The target is a HigA2-like helix-turn-helix domain-containing protein from a hydrothermal vent metagenome.

Target sequence: MSESYNNVWDALEDDPSKRGNLKIRSELLVSISEEIKNTGETQSHIAEVLGIKQPRVSALVKGKISMFSVDYLLDVAYKLGLHVSMQINDEQAANG

Starting antibody Fv, numbered sequentially along each chain: VH: EVQLQQPGPVLVKPGASVRMSCKASGYELDFLVTNWVKQSHGKSLEWIGIISPYGGLTKYNQKFKGKATLTVDTSSSTAYMELNSLTSEDSAVYYCTRMHPLFSPDLYFVYWGQGTSVTVSS VL: DVVLTQTPLSLPVNIGDQASISCKSTKSLLNSEGNTVLDWYLQKPGQSPQLLIYLGSNRASGVPDRFSGSGSGTDFTLKISRVEAEDLGVYYCFQLAYPFTFGSGTKLEIK

This is the structural model for those sequences.
Amino acid sequence: MSESYNNVWDALEDDPSKRGNLKIRSELLVSISEEIKNTGETQSHIAEVLGIKQPRVSALVKGKISMFSVDYLLDVAYKLGLHVSMQINDEQAANG
Amino acid sequence: EVQLQQPGPVLVKPGASVRMSCKASGYELDFLVTNWVKQSHGKSLEWIGIISPYGGLTKYNQKFKGKATLTVDTSSSTAYMELNSLTSEDSAVYYCTRMHPLFSPDLYFVYWGQGTSVTVSS
Amino acid sequence: DVVLTQTPLSLPVNIGDQASISCKSTKSLLNSEGNTVLDWYLQKPGQSPQLLIYLGSNRASGVPDRFSGSGSGTDFTLKISRVEAEDLGVYYCFQLAYPFTFGSGTKLEIK
Repeated sequence: MSESYNNVWDALEDDPSKRGNLKIRSELLVSISEEIKNTGETQSHIAEVLGIKQPRVSALVKGKISMFSVDYLLDVAYKLGLHVSMQINDEQAANG
Repeated sequence: EVQLQQPGPVLVKPGASVRMSCKASGYELDFLVTNWVKQSHGKSLEWIGIISPYGGLTKYNQKFKGKATLTVDTSSSTAYMELNSLTSEDSAVYYCTRMHPLFSPDLYFVYWGQGTSVTVSS
Repeated sequence: DVVLTQTPLSLPVNIGDQASISCKSTKSLLNSEGNTVLDWYLQKPGQSPQLLIYLGSNRASGVPDRFSGSGSGTDFTLKISRVEAEDLGVYYCFQLAYPFTFGSGTKLEIK
């Protein structure tokens, strides 16, 4: 079964550790962007909820992945009330 | 509104090199990736390669490895493509196109430049 | 490399007709998130390509609702419910599984 990638870097980044990090960041950022959109709240209100400046909320909504670490995105997800769970599998299970 | 500005037509001699630019207005390069695309007359579009602002990551269509070199200057929001050792087969319109790097319905968008016509002639 | 084969290569229509363009991929374009990494572009005469449909079925901003994309896996369709004169040009599908490739193109022309 062939797979298409979830973002440009997963297809083009040759370093497995960097690719894995980018995959996790993209998944978090997509979910965060969707949650912010679904609230219908202003970016100013989201900024207050997250305790950050409005330009950083704009960057989250626009999906500026290079601005955010996994740690940062996890914190944002928690503050938005998203449930985040982690599965750590060997290579065979991760492909399933 | 994002616009990608490419230079106008160029006429070059066989064996020379040409470097063309793709300058964005209204958006920073730090989250957009740039693709380059060739269209020879009467032919379909061919993907040449992609450049990411994140650490300068580049990938090429194998057909264009050694022919095309992609670079980016993030301070000016400009991407570049250089074509070397030009032949008549390199005569084409060359487009830059920039896309959101994430494949999500909520975040995806694509912008195209107007194209640069390259004519290789003795 | 993924090959995208479009049919027909030329599609003559009358204004107001329905039009249907096929794109077939040699490899599944479904990613692990359930998204289809296939776009549709229109290149009008003398212009650069413009995005119509992204990720299988999503209309780009400003694209009329007479355009729709469907399909999954390896078989994809672009439909135009009522062709207008401004729809003339060449339609390309494009896939985002590395390396990226374009379809062969379908020229929509008025009879």

The structures and binding outcomes here are all computed, with no affinity measurements behind them.

The first mutant changed heavy-chain Leu57 to Tyr and Leu107 to Met, for a large predicted loss. Leu57, in CDR-H2, had rested against the target's Leu12 and Glu13, and Leu107, in CDR-H3, against Val30, Ser33 and Gly63. The mutant could not be placed reliably on the target, so the cause was unclear, and the starting design remained the incumbent.

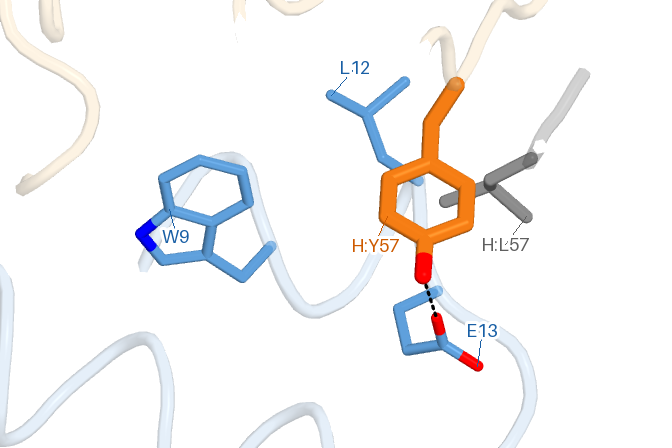
Heavy-chain Leu57 to Tyr near target Trp9, Leu12 and Glu13, with the old side chain gray, the new one orange and target residues blue. Only one of the repeated predictions is pictured each time, with dashes for its possible hydrogen bonds; only those that persist from model to model count as bonds in the text.

Light-chain Tyr98 to Glu and Pro99 to Glu, both in CDR-L3, brought a predicted gain. Position 98 traded packing on the target's Ala11 for a hydrogen bond to Ser2, while Glu99 only grazed Tyr5. Light-chain Ala97 gained a backbone hydrogen bond with target Tyr5, and light-chain Glu33 a salt bridge with target Lys23. Replacing the rigid proline may have let the loop settle, though neither mutation was tested alone. This mutant became the incumbent.

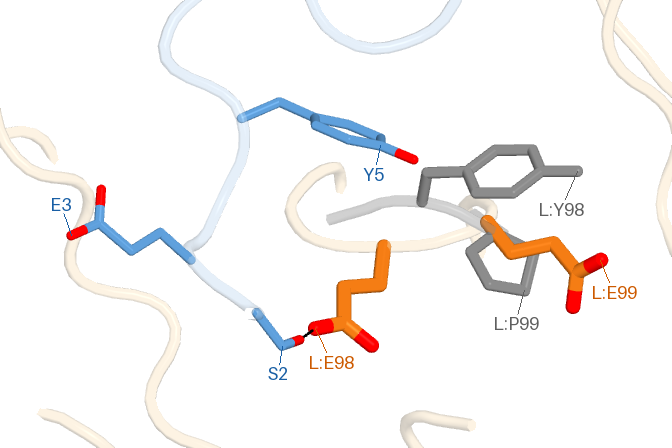
Light-chain Tyr98 to Glu and Pro99 to Glu near target Ser2, Glu3 and Tyr5, with the old binder laid onto the new pose.

Heavy-chain Glu28 to Thr with Phe31 to Leu produced a large predicted loss. In CDR-H1, Thr28 gave up a marginal contact with the target's Lys62. Phe31 had covered target Leu29, Val30, Gly63 and Ile65, whereas Leu31 reached only Gly63. The backbone hydrogen bond between heavy-chain Pro101 and target Val8 also vanished, suggesting a disturbance beyond the mutated loop.

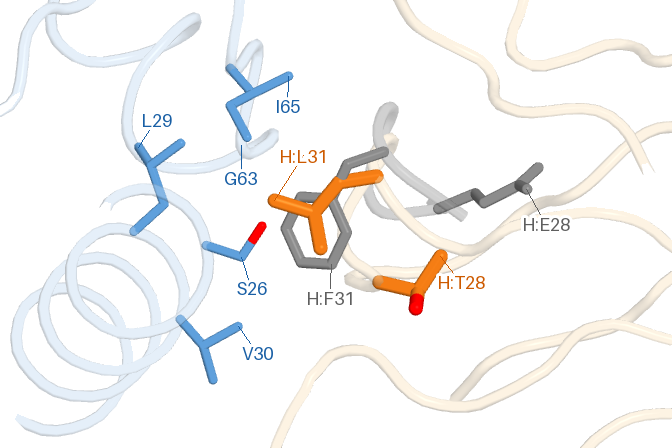
Heavy-chain Phe31 to Leu and Glu28 to Thr, with target Ser26, Leu29, Val30, Gly63 and Ile65.

Changing heavy-chain Leu102 and Leu107 both to Phe led to a large predicted loss. Phe102 kept the leucine's contacts with the target's Asn7, Lys23, Ser26 and Glu27 and added Trp9. Phe107 kept Val30 and added Glu34. These extra contacts did not explain the result, although rigid rings may fit poorly against this helical surface.

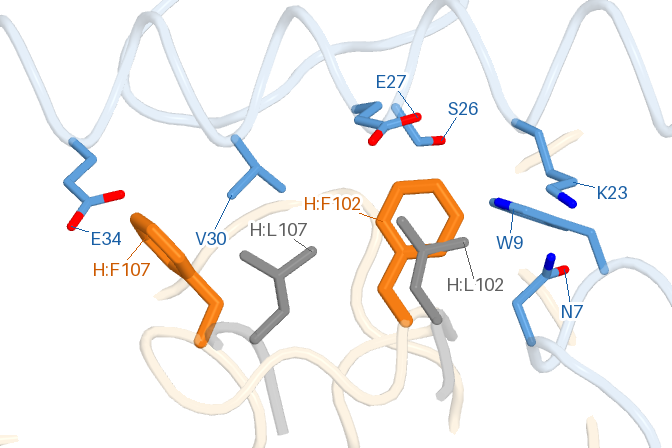
Heavy-chain Leu102 to Phe and Leu107 to Phe, with target Asn7, Trp9, Lys23, Ser26, Glu27, Val30 and Glu34.

Next came light-chain Ser32 to Arg and Ala97 to Pro, and the predicted loss was large. Ser32, in CDR-L1, had hydrogen-bonded to the target's Asn6 through both backbone and side chain, but Arg32 merely brushed Lys23. Pro97, which has no backbone NH to donate, lacked the alanine's bond with target Tyr5. The antibody took a different pose, plausibly because both anchors were gone.

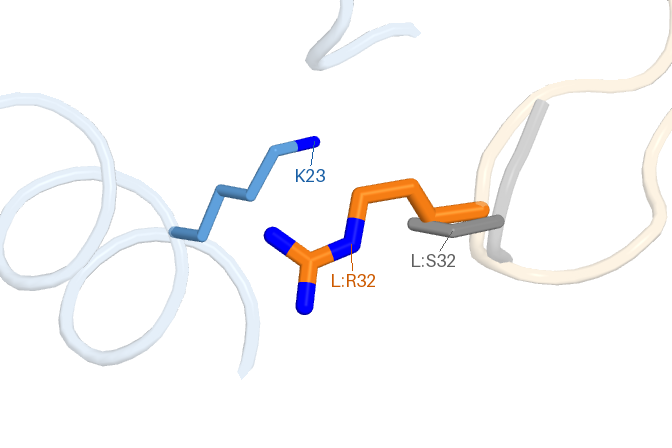
Light-chain Ser32 to Arg near target Lys23, with the old binder laid onto the new pose.

A mutant combining heavy-chain Ser52 to Thr and Leu102 to Thr with light-chain Glu98 to Tyr suffered a large predicted loss. Position 52 moved from the target's Trp9 to Leu12, and Tyr98 lay against Glu3 and Ser4 instead of bonding to Ser2. The short, polar Thr102 held none of the leucine's contacts, and its neighbour Pro101 lost hold of target Val8. That weakening of CDR-H3 was a likely contributor.

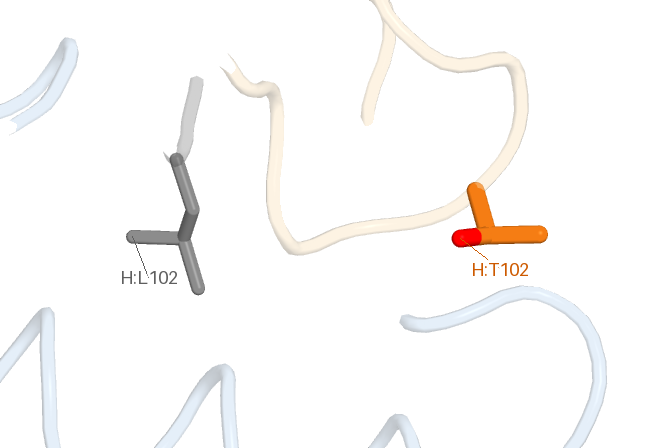
Heavy-chain Leu102 to Thr, with the old binder laid onto the new pose and no target residue close enough to draw.

With heavy-chain Leu29 to Ser and Pro101 to Val, the result was a predicted gain. Leu29 had only skimmed the target, and Ser29 still lightly touched its Lys62. Val101 preserved the proline's backbone bond with target Val8 and its packing on Val8 and Trp9, as suits a compact nonpolar residue. A few contacts disappeared elsewhere, so the contacts offered no clear reason for the gain. Both mutations entered the incumbent.

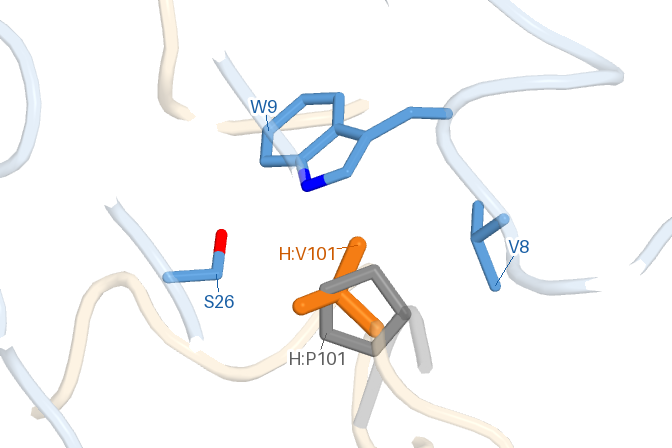
Heavy-chain Pro101 to Val beside target Val8, Trp9 and Ser26.

Heavy-chain Lys59 to Val, together with light-chain Ser32 to Asn and Phe100 to Trp, gave a large predicted loss. Lys59 had been at the fringe of the target's Tyr5, Ala11 and Leu12, while Ser32 bonded to Asn6 and Phe100 packed on Tyr5. Larger residues may have crowded this N-terminal stretch, but no dependable pose emerged to show it.

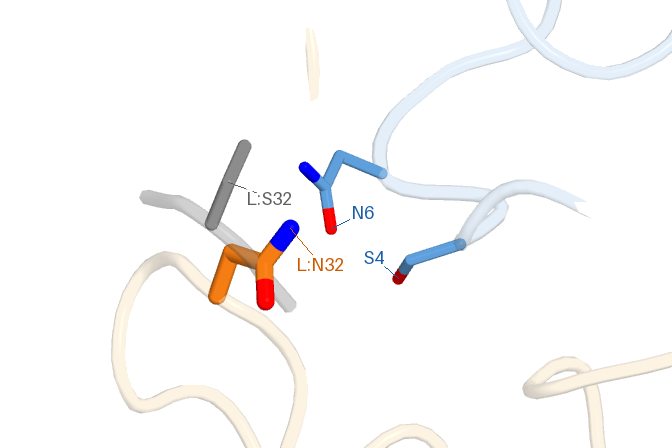
Light-chain Ser32 to Asn near target Ser4 and Asn6.

Three heavy-chain mutations, Ser29 to Arg, Thr58 to Val and Val101 to Thr, together caused a large predicted loss. Arg29 formed a salt bridge with the target's Glu34, and position 58 stayed marginal to Leu12. Thr101 lost the contacts with target Val8 and Trp9, and the pose shifted. Threonine is shaped like valine, so its hydroxyl may have been unwelcome on that hydrophobic patch, or Arg29 may have drawn the antibody away.

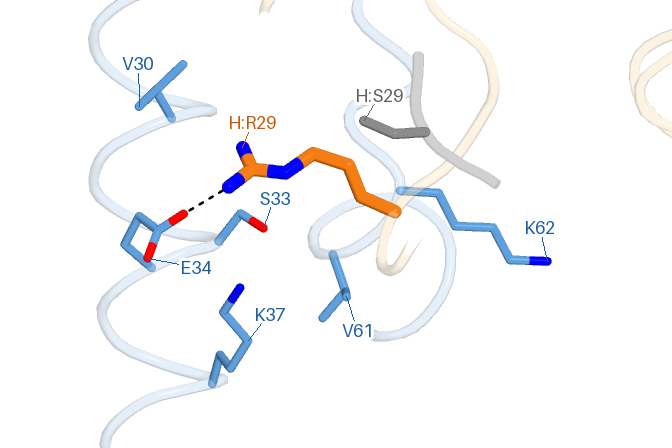
Heavy-chain Ser29 to Arg with target Val30, Ser33, Glu34, Lys37, Val61 and Lys62, the old binder laid onto the new pose.

A large predicted loss followed heavy-chain Lys59 to Arg and Phe103 to Lys. Arg59 gained hydrogen bonds to the target's Tyr5 and the backbone of Ala11. However, Phe103 had lain along target Tyr5, Asn6, Asn7 and Val8, and Lys103 made no lasting contact. A flexible, charged chain was probably a poor substitute for that broad ring.

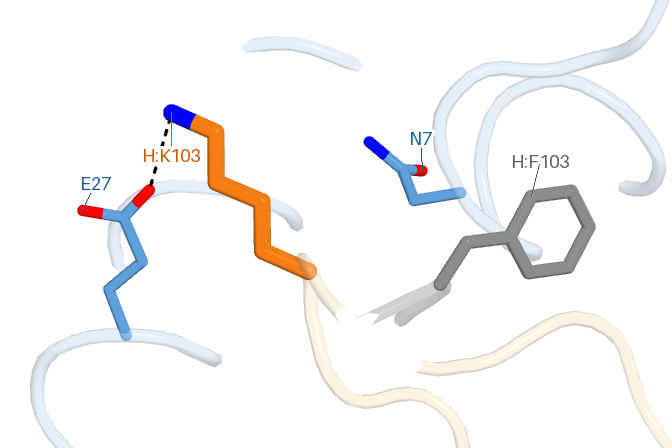
Heavy-chain Phe103 to Lys near target Asn7 and Glu27, with the old binder laid onto the new pose.

Heavy-chain Ser29 to Asp and Phe103 to Ala, plus light-chain Asn31 to Thr, came out as a large predicted loss. Asp29 packed on the target's Lys62, but Ala103 lost all the ring's contacts. Thr31 still bonded to target Asn6 while giving up Ser4 and the Tyr5 backbone. The pose shifted, consistent with a loosened grip on the target's N-terminal segment.

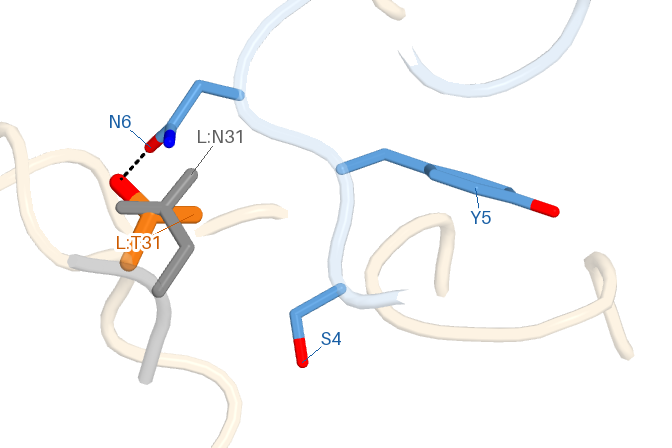
Light-chain Asn31 to Thr beside target Ser4, Tyr5 and Asn6.

Pairing heavy-chain Ser52 to Gly with light-chain Ser32 to Asp meant a large predicted loss. Ser52 had made only glancing contact with the target's Trp9 and Leu12, whereas Ser32 had been bonded to Asn6. No trustworthy pose was found. Arg, Asn and Asp at light-chain 32 had now all accompanied losses, hinting that the small serine fitted best, though none was tested alone.

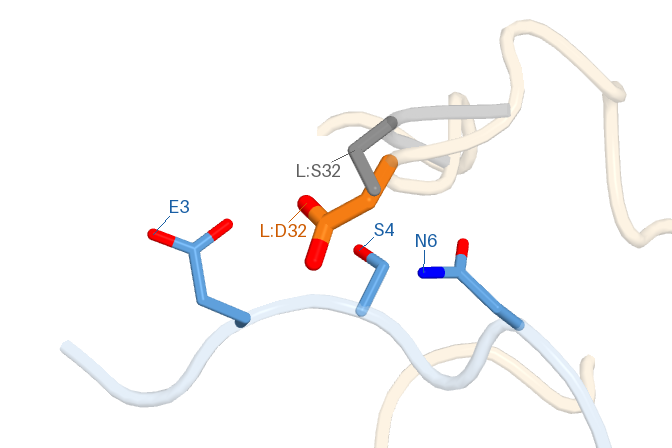
Light-chain Ser32 to Asp near target Glu3, Ser4 and Asn6, with the mutant laid onto the earlier design's pose.

Heavy-chain Phe31 to Leu, with light-chain Val37 to Leu and Glu98 to Tyr, yielded a predicted gain and became the incumbent. Leu31 kept the target's Gly63 and exchanged Leu29, Val30 and Ser33 for Ser26 and Ile65, while heavy-chain Ser29 gained a hydrogen bond to the target's Lys62 backbone. Leu37 remained peripheral to target Tyr5, and Tyr98 swapped the Ser2 bond for packing on Glu3 and Ser4. Both Leu31 and Tyr98 had appeared in losing mutants, so their value probably depended on the accompanying residues.

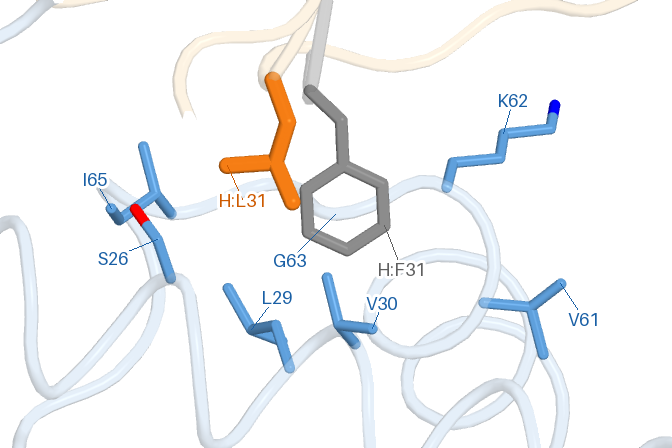
Heavy-chain Phe31 to Leu among target Ser26, Leu29, Val30, Val61, Lys62, Gly63 and Ile65.

For heavy-chain Asp30 to Met and Leu31 to Arg, the predicted loss was large. Asp30 had made a backbone bond with the target's Lys62 and a salt bridge with Lys64, whereas Met30 only packed on Lys62. Arg31 left the leucine's site to pair with target Glu34. The pose shifted and the bond to target Val8 broke, so the new charge pair apparently could not make up for the old anchors.

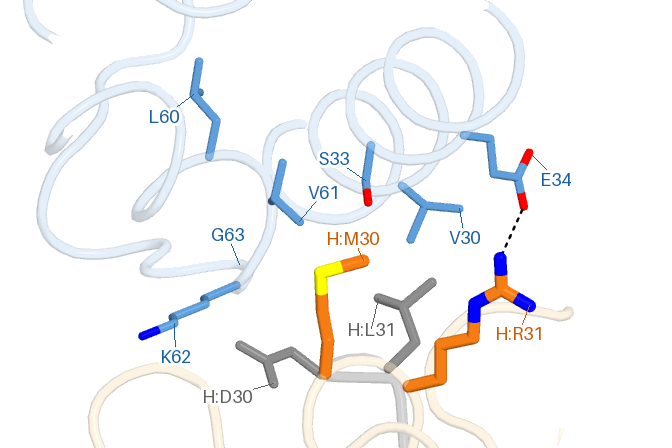
Heavy-chain Asp30 to Met and Leu31 to Arg with target Val30, Ser33, Glu34 and Leu60 through Gly63, the old binder laid onto the new pose.

Heavy-chain Ser29 to Leu and Leu107 to Phe registered a large predicted loss. Leu29, having no hydroxyl, dropped the bond to the target's Lys62. Phe107 moved from target Val30 to Asn7 and Val8, and heavy-chain Val101 lost its Val8 bond, perhaps displaced by the ring.

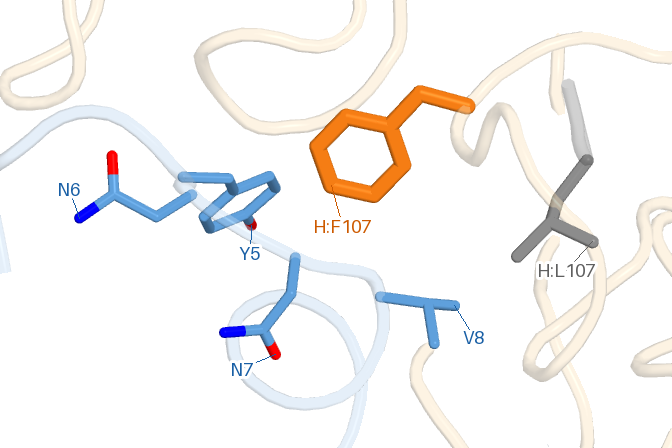
Heavy-chain Leu107 to Phe near target Tyr5, Asn6, Asn7 and Val8, with the old binder laid onto the new pose.

Heavy-chain Glu28 to Arg with light-chain Phe100 to His resulted in a predicted loss. Arg28 put a positive charge near the target's Lys62, where glutamate had been, and the smaller, more polar His100 scarcely reached target Tyr5. Repulsion and thinner packing could both have contributed.

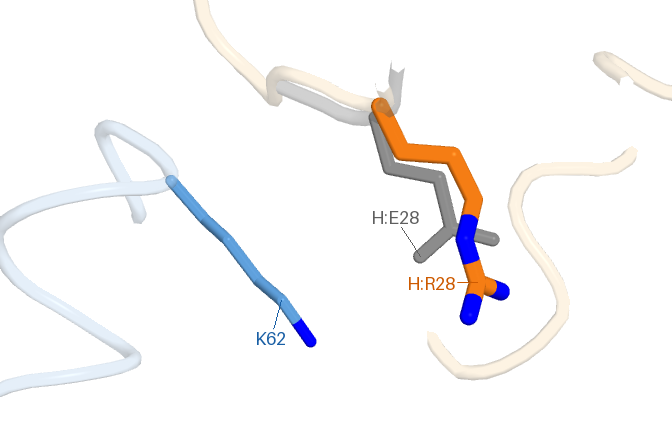
Heavy-chain Glu28 to Arg near target Lys62.

The best design was therefore the last incumbent, a large predicted gain over the start with a confidently modelled interface. It carried heavy-chain Leu29 to Ser, Phe31 to Leu and Pro101 to Val, and light-chain Val37 to Leu and Pro99 to Glu, with light-chain Tyr98 restored.

Final sequence: VH: EVQLQQPGPVLVKPGASVRMSCKASGYESDLLVTNWVKQSHGKSLEWIGIISPYGGLTKYNQKFKGKATLTVDTSSSTAYMELNSLTSEDSAVYYCTRMHVLFSPDLYFVYWGQGTSVTVSS VL: DVVLTQTPLSLPVNIGDQASISCKSTKSLLNSEGNTLLDWYLQKPGQSPQLLIYLGSNRASGVPDRFSGSGSGTDFTLKISRVEAEDLGVYYCFQLAYEFTFGSGTKLEIK

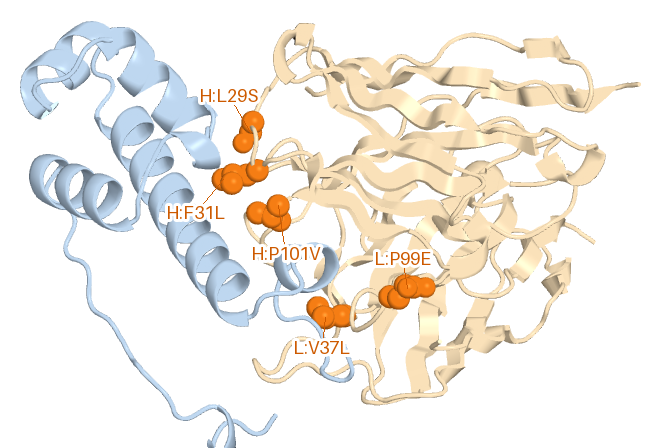
The final complex, with the target pale blue, the binder pale orange and side chains that differ from the start as orange spheres.

Against this target, the predictions favored a closely fitted, nonpolar CDR-H3. Heavy-chain 101 did best as a compact hydrophobic residue on target Val8 and Trp9, with its backbone bond to Val8 intact. Heavy-chain Phe103 covered target Tyr5 through Val8, and leucines at heavy-chain 102 and 107 suited the helix bearing Ser26, Glu27 and Val30.

Around that core, the models favored small polar light-chain residues, Asn31 and Ser32, on the target's Tyr5 and Asn6, supported by the Ala97 backbone and the Phe100 ring. Heavy-chain Ser29 and Asp30 complemented target Lys62 and Lys64, while heavy-chain Leu31 and Tyr54 packed around target Ile65.

The predictions argued against aromatic bulk at heavy-chain 102 and 107, removing the ring at 103, enlarging light-chain Ser32 and putting arginine into CDR-H1. Because mutations always came in groups, these preferences are inferences, but new contacts rarely coincided with better predicted binding when the hold on target Tyr5 through Trp9 was weakened.